# Shaping a minibinder against a Rhodospirillales nucleotidyl transferase domain

A tyrosine on a target helix marks one end of this binding site, which continues past acidic side chains toward two arginines and a hydrophobic strand. The target is a polymerase nucleotidyl transferase domain-containing protein from Rhodospirillales.

Target sequence: MKTVQDILPPDQAAQVVAYKAAVERELPGRVARVVLFGSRARGDATEDSDYDLAVYVRDMGDRLAVGETLSDAAYEYVLRGVFIRAIPFPASELEQEPHSELAENIAHDGVVVQ

Starting minibinder: SEEEMKEAVKILKILIKDNETKIVKFSIALEEIKEKGDEDLAEALEILIIELSQQARIMEKLKKDIEELLQ

Backbone model:
Amino acid sequence: MKTVQDILPPDQAAQVVAYKAAVERELPGRVARVVLFGSRARGDATEDSDYDLAVYVRDMGDRLAVGETLSDAAYEYVLRGVFIRAIPFPASELEQEPHSELAENIAHDGVVVQ
Amino acid sequence: SEEEMKEAVKILKILIKDNETKIVKFSIALEEIKEKGDEDLAEALEILIIELSQQARIMEKLKKDIEELLQ
Repeated sequence: MKTVQDILPPDQAAQVVAYKAAVERELPGRVARVVLFGSRARGDATEDSDYDLAVYVRDMGDRLAVGETLSDAAYEYVLRGVFIRAIPFPASELEQEPHSELAENIAHDGVVVQ
Repeated sequence: SEEEMKEAVKILKILIKDNETKIVKFSIALEEIKEKGDEDLAEALEILIIELSQQARIMEKLKKDIEELLQ
């Protein structure tokens, strides 16, 4: 299984893992998986590229409110120039075929954040 | 400077309100798109709304941090 530690420099991988831990503290028991996608997962990122994260959430409820929780956790990282873009998805989508171009790209390029 | 920080707060207030207005309008459009059954467009618009809300929250936190420095 490929993880972010396999494809990112150690300092960058540590930032993403720390962000996942912060999200897990805010959404206890509700984080099924965090997946890095986009240019950093593909290996064609620049220094200024976003960290695109798909956060799969159990018992989503209000998706907008969950998204706000994800951005609240990202704030300290953004201040340091670690531009986290974290989008919540229902955890049920992990067991479904991709039904959008974005879901296809995550499935194709995605790398698990441990 | 203090002047630059005050200007930044003014700009952030405008941008936050603009995002809030967009969120309301796009949420109405999203419900119409869902009723028509275009799942791909609905998902794209829902993600856009989430991103606008995330941006507004980051801008609100930044605005509050700057206001605290101005006190």

The 71-residue binder meets the target with its second helix. All structures are computed, and each change in binding reflects how a prediction model rates the interface, with nothing measured. Each design makes substitutions in the current lead, the best binder so far.

## Asp46, Asp51, His57 and Gln58

This design has aspartate in place of both Glu46 and Glu51, histidine in place of Arg57 and glutamine in place of Ile58. The glutamates pair with target Arg63 and Arg85, the arginine with target Glu68 and Asp72, and the isoleucine rests on target Ser71 and Tyr75.

It scores below the starting binder and is dropped. Both aspartates keep their salt bridges, but His57 trades its predecessor's for a hydrogen bond, and Gln58 bonds to the target backbone instead of packing. The binder shifts, and no single cause can be isolated.

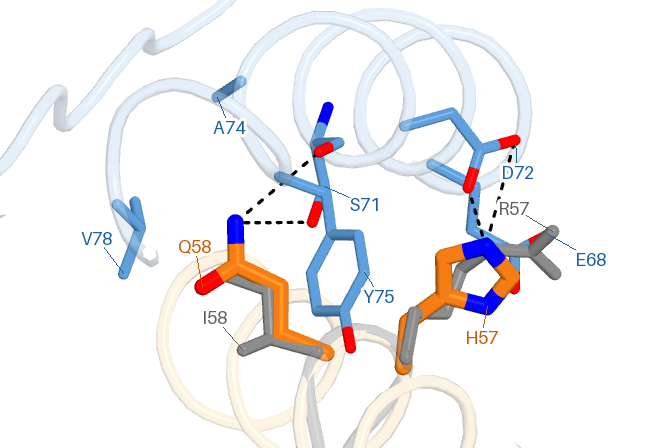
Histidine in place of Arg57 and glutamine in place of Ile58, old side chains gray and new orange, with target residues including Glu68, Asp72 and Tyr75 in blue. These views use one predicted model apiece and draw its polar contacts as dashes; the description keeps to bonds found in a majority of the models.

## Glutamate in place of Asp40

Binder Asp40 only grazes target His99 and Ser100. Glutamate here is predicted to improve binding, and this design becomes the current lead. Its extra methylene probably supplies the reach to settle against Ser100 in the target loop, although binder Glu51 loses contact with target Ile87.

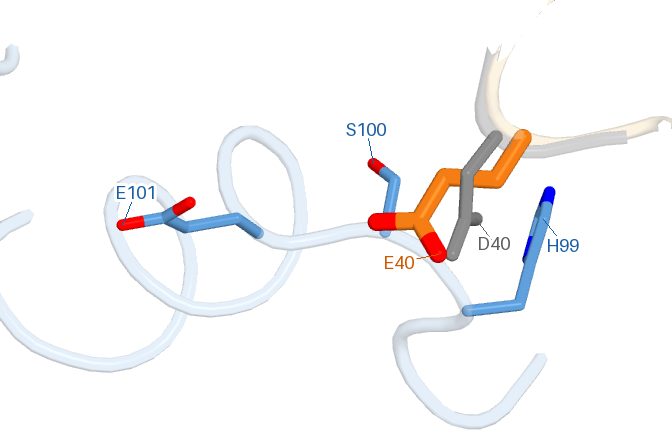
Glutamate in place of Asp40, with target His99, Ser100 and Glu101.

## Lys26, Ala36, Glu55 and Asn57

The substitutions are lysine in place of Phe26, alanine in place of Lys36, glutamate in place of Gln55 and asparagine in place of Arg57. Only the arginine has steady partners, target Glu68 and Asp72.

The design comes out ahead in the prediction, and all four substitutions carry forward. Asn57 hydrogen-bonds to target Ser71 and Asp72, while binder Lys61 gains a salt bridge to that aspartate. A compact amide may suit this spot, but the credit belongs to the set.

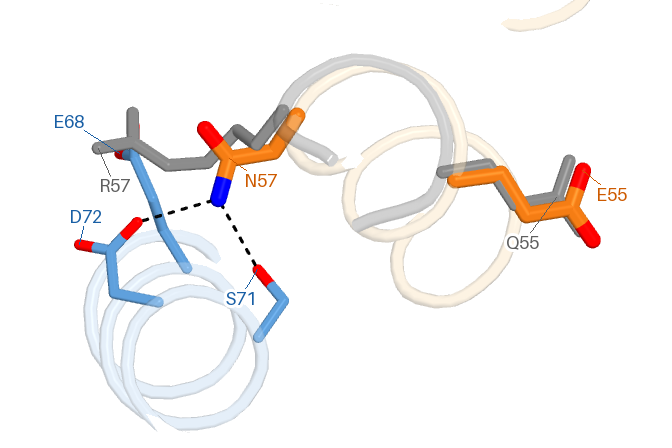
Asparagine in place of Arg57 and glutamate in place of Gln55, with target Glu68, Ser71 and Asp72.

## Ser40, Tyr46, Asp51 and Trp58

Here the binder has serine in place of Glu40, tyrosine in place of Glu46, aspartate in place of Glu51 and tryptophan in place of Ile58. Their target partners in the current lead include Ser100, Arg63, Arg85 and Tyr75, respectively.

Predicted binding is sharply reduced. Ser40 loses the loop contact, and Tyr46 lies against target Arg63 without a salt bridge. Trp58 keeps the isoleucine's partners, yet binder Ile47 leaves target Phe89. The losses plausibly outweigh any added aromatic packing.

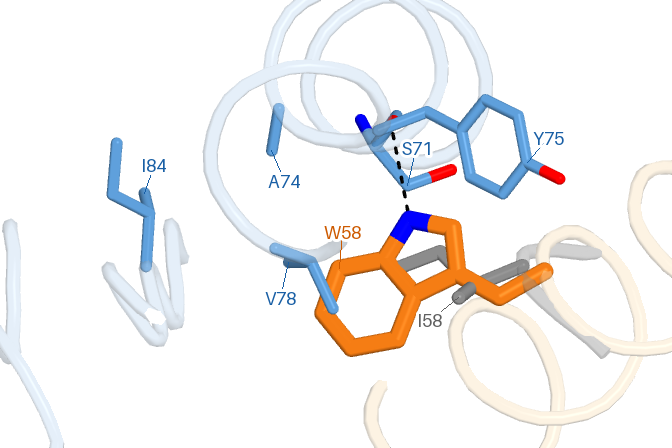
Tryptophan in place of Ile58, with target Ser71, Tyr75 and Val78.

## Threonine in place of Ile14

Ile14, on the binder's first helix, has no lasting target contact. With threonine, predicted binding is essentially unchanged and the current lead stays. The new residue finds no partner either, which probably explains the tie.

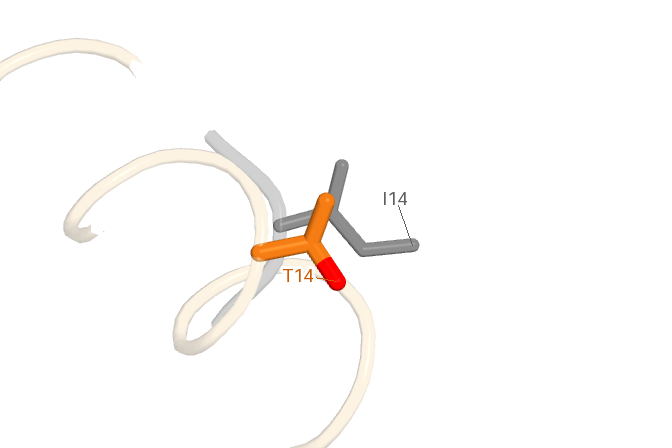
Threonine in place of Ile14, with no target residue near enough to draw.

## Met47, Val49, Asp58 and Ala61

This design puts methionine in place of Ile47, valine in place of Ile49, aspartate in place of Ile58 and alanine in place of Lys61. Ile47 nestles among target Ile87, Phe89 and Leu102, and Ile49 brushes target Leu64. Ile58 and Lys61 both lean on target Tyr75.

It scores far below the current lead, and the model cannot place it reliably. Putting a charge on a hydrophobic patch while removing the lysine's salt bridge to target Asp72 is one plausible cause.

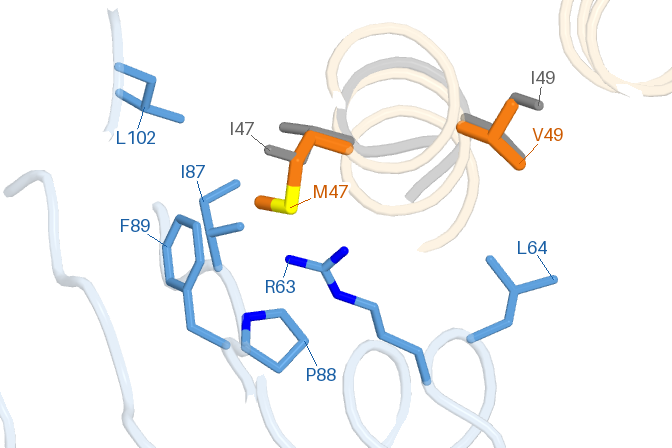
Methionine in place of Ile47 and valine in place of Ile49, overlaid on the earlier pose with target Leu64, Ile87, Phe89 and Leu102.

## Glutamine in place of Glu46

Binder Glu46 forms a salt bridge with target Arg63. Glutamine scores about level with the current lead and is not kept. The amide hydrogen-bonds to the same arginine, suggesting that a neutral polar partner is enough.

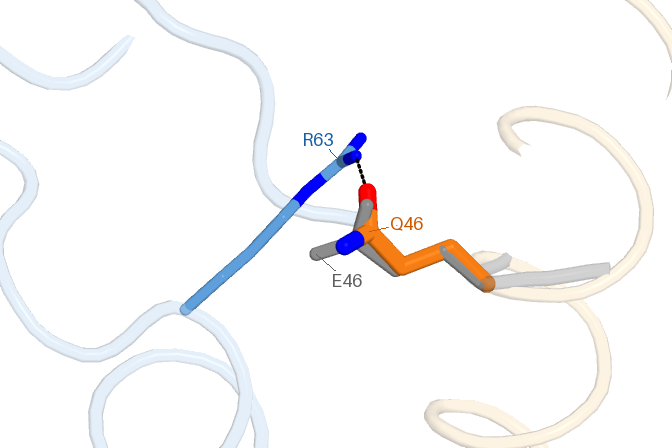
Glutamine in place of Glu46, with target Arg63.

## Threonine in place of Glu51

In the current lead, Glu51 pairs with target Arg85 and touches target Ile87. Threonine leaves predicted binding much the same and is not adopted. It holds neither contact, so this salt bridge appears dispensable.

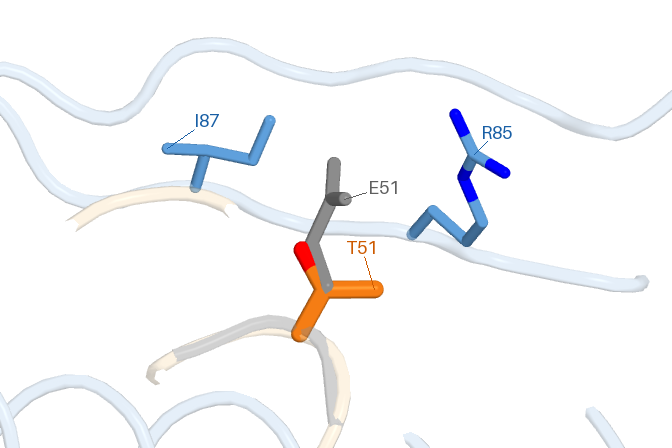
Threonine in place of Glu51, with target Arg85 and Ile87.

## Aspartate in place of Glu39

Binder Glu39 has no regular partner on the target. Shortening it to aspartate hardly moves the prediction, and the current lead stands. The charge is conserved and the side chain remains unengaged.

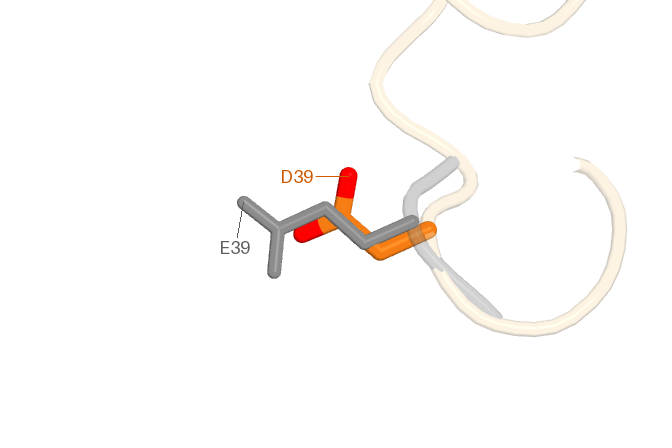
Aspartate in place of Glu39, with no target residue within drawing range.

## Glutamate in place of Leu48

Leu48 lies on the binding helix without steadily touching the target. The glutamate design comes out roughly even in the prediction and is set aside. Glu48 also stays out of the interface, which likely makes its charge tolerable.

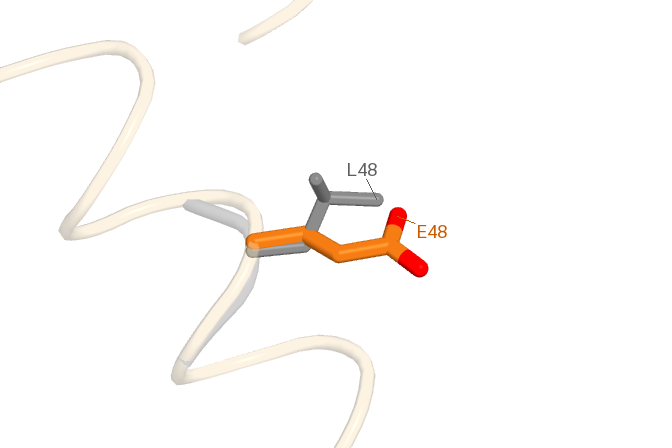
Glutamate in place of Leu48, with no target residue close enough to show.

## Tyr46, Thr51, Pro55 and Phe59

The binder takes tyrosine in place of Glu46, threonine in place of Glu51, proline in place of Glu55 and phenylalanine in place of Met59. Glu46 and Glu51 pair with target Arg63 and Arg85, while the other two lack steady contacts.

The combination is predicted to impair binding severely, and no dependable pose emerges. Thr51 is tolerated alone, so suspicion falls on the rest, especially proline, which breaks helical backbone hydrogen bonding.

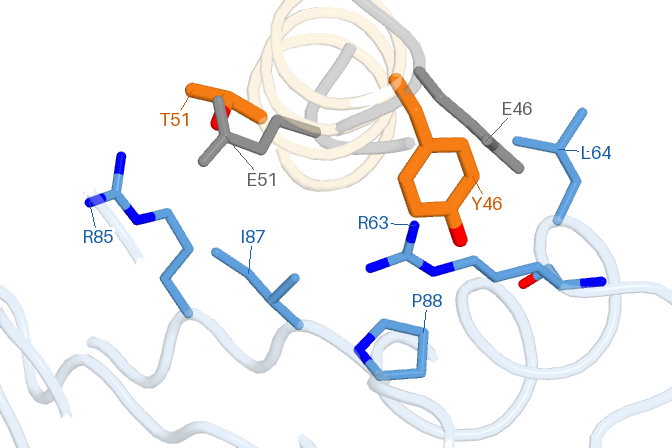
Tyrosine in place of Glu46 and threonine in place of Glu51, with target Arg63 and Arg85.

## Histidine in place of Asn57

Binder Asn57 hydrogen-bonds to target Ser71 and Asp72. Histidine comes out behind in the prediction. It touches and hydrogen-bonds to target Glu68 and Asp72 but gives up Ser71, so the serine bond or the amide's smaller size may matter more than extra packing.

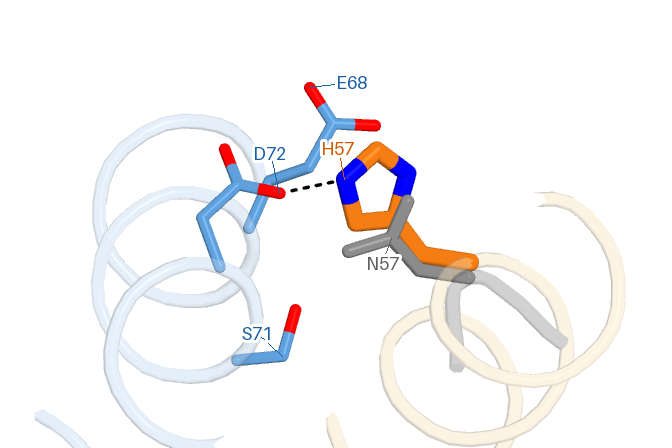
Histidine in place of Asn57, with target Glu68, Ser71 and Asp72.

## Phenylalanine in place of Leu62

Binder Leu62 hydrogen-bonds through its backbone to target Tyr75. Predicted binding is about the same with phenylalanine, so leucine stays. The bond persists and the ring adds packing against target Tyr75 and Leu79. The contacts do not explain why this brings no gain.

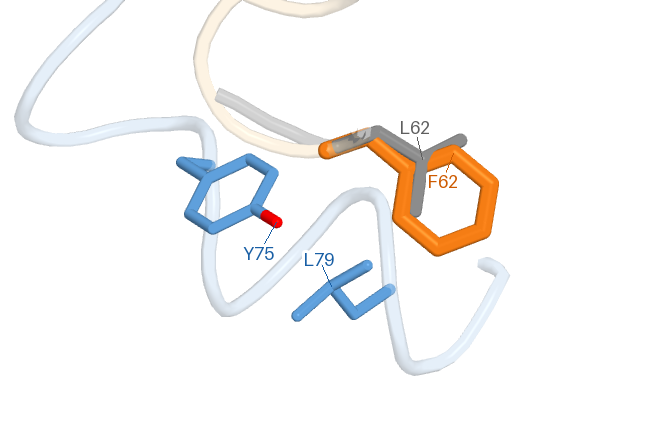
Phenylalanine in place of Leu62, with target Tyr75 and Leu79.

## Met43, Trp51, Leu57 and Met62

This design carries methionine in place of both Glu43 and Leu62, tryptophan in place of Glu51 and leucine in place of Asn57. The glutamates pair with target Arg63 and Arg85, the asparagine with target Ser71 and Asp72, and the Leu62 backbone with target Tyr75.

It falls far behind in the prediction, with its placement uncertain. Three polar side chains turn hydrophobic together, probably leaving charged target groups without partners.

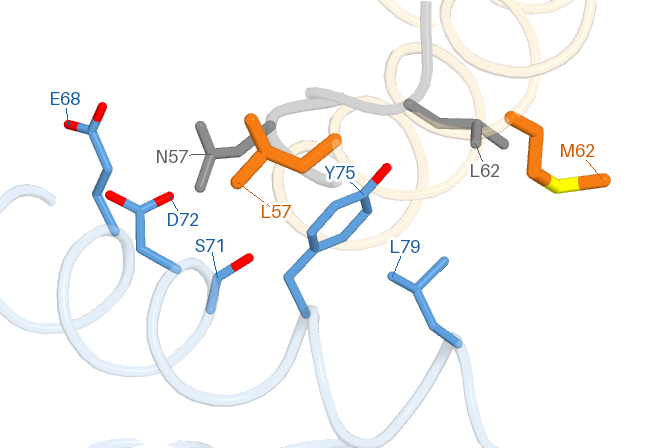
Leucine in place of Asn57 and methionine in place of Leu62, with target Ser71, Asp72 and Tyr75.

## Lysine in place of Glu43

Binder Glu43 forms a salt bridge with target Arg63 but sits near the like-charged target Glu93. Lysine scores below the current lead. It finds no steady partner, and binder Glu40 slips off target Ser100. Pairing with the arginine seems to matter more than relieving the repulsion.

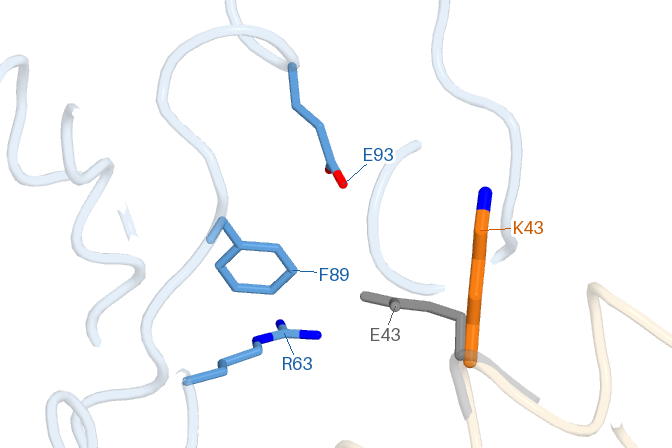
Lysine in place of Glu43, with target Arg63, Phe89 and Glu93.

## Met43, Lys46, Leu58 and Tyr62

The substitutions are methionine in place of Glu43, lysine in place of Glu46, leucine in place of Ile58 and tyrosine in place of Leu62. Both glutamates pair with target Arg63, and the other two residues meet target Tyr75.

Predicted binding is greatly reduced, and the pose is too uncertain to read. The likeliest problem may be that target Arg63 loses its acidic partners and faces a positive charge, though the other substitutions could contribute.

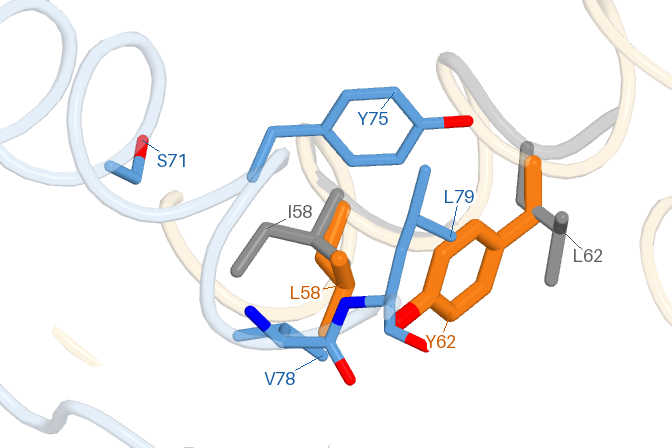
Leucine in place of Ile58 and tyrosine in place of Leu62, overlaid on the earlier pose with target Tyr75, Val78 and Leu79.

## Phe49, Tyr51, Phe54 and Lys62

Here the binder has phenylalanine in place of both Ile49 and Gln54, tyrosine in place of Glu51 and lysine in place of Leu62. Gln54 hydrogen-bonds to the backbone of target Gly67 and Ala86. Ile49 skims target Leu64, Glu51 pairs with target Arg85, and Leu62 meets target Tyr75.

The design scores far below the current lead. Phe54 packs broadly between the target's helix and strand, but its ring cannot replace the amide's hydrogen bonds. The binder shifts and loses contact with target Ser100 and Phe89, suggesting that the combined bulk unseats it.

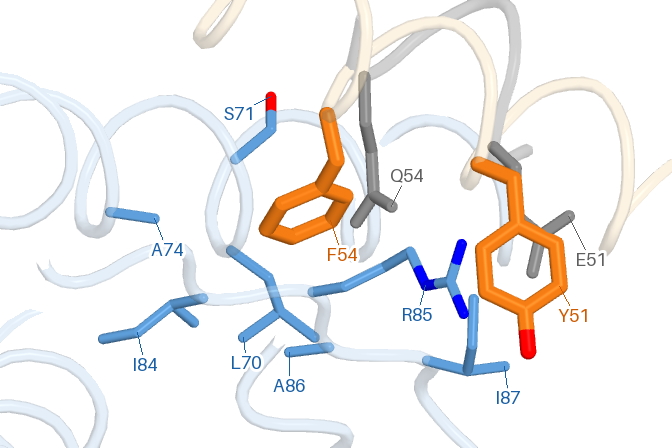
Phenylalanine in place of Gln54 and tyrosine in place of Glu51, with target Leu70, Ser71, Arg85 and Ala86.

## The resulting binder

The best design overall combines glutamate in place of Asp40 with the jointly introduced Lys26, Ala36, Glu55 and Asn57. It is predicted to bind better than the starting binder, and its interface is modelled with confidence.

Final sequence: SEEEMKEAVKILKILIKDNETKIVKKSIALEEIKEAGDEELAEALEILIIELSQEANIMEKLKKDIEELLQ

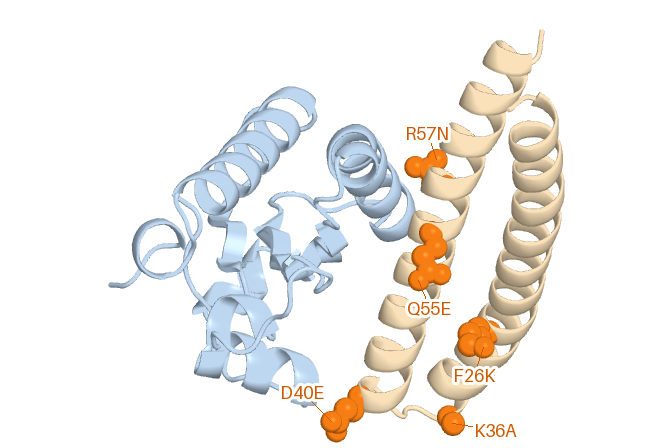
The final complex, target pale blue and binder pale orange, with side chains that differ from the start as orange spheres.

## What this target wants

The predictions favor an unbroken binder helix with aliphatic side chains at three positions: Ile47 against target Ile87, Phe89 and Leu102, Ile50 against target Arg63 and Leu64, and Ile58 against target Tyr75 and Val78. Binder Gln54 bonds to the target backbone, while binder Lys61 and Asp65 flank the tyrosine. None of these is varied alone, so their roles are inferred.

Single substitutions favor glutamate at binder position 40 to reach target Ser100, an acid at 43 for target Arg63, and asparagine over histidine at 57. Position 46 accepts an acid or an amide, and positions 14, 39, 48, 51 and 62 each tolerate the one substitution tried alone.

The predictions argue against positive charge facing target Arg63 and, less directly, against proline in the binding helix, polar residues at binder position 58, and several bulky hydrophobic groups replacing polar contacts at once.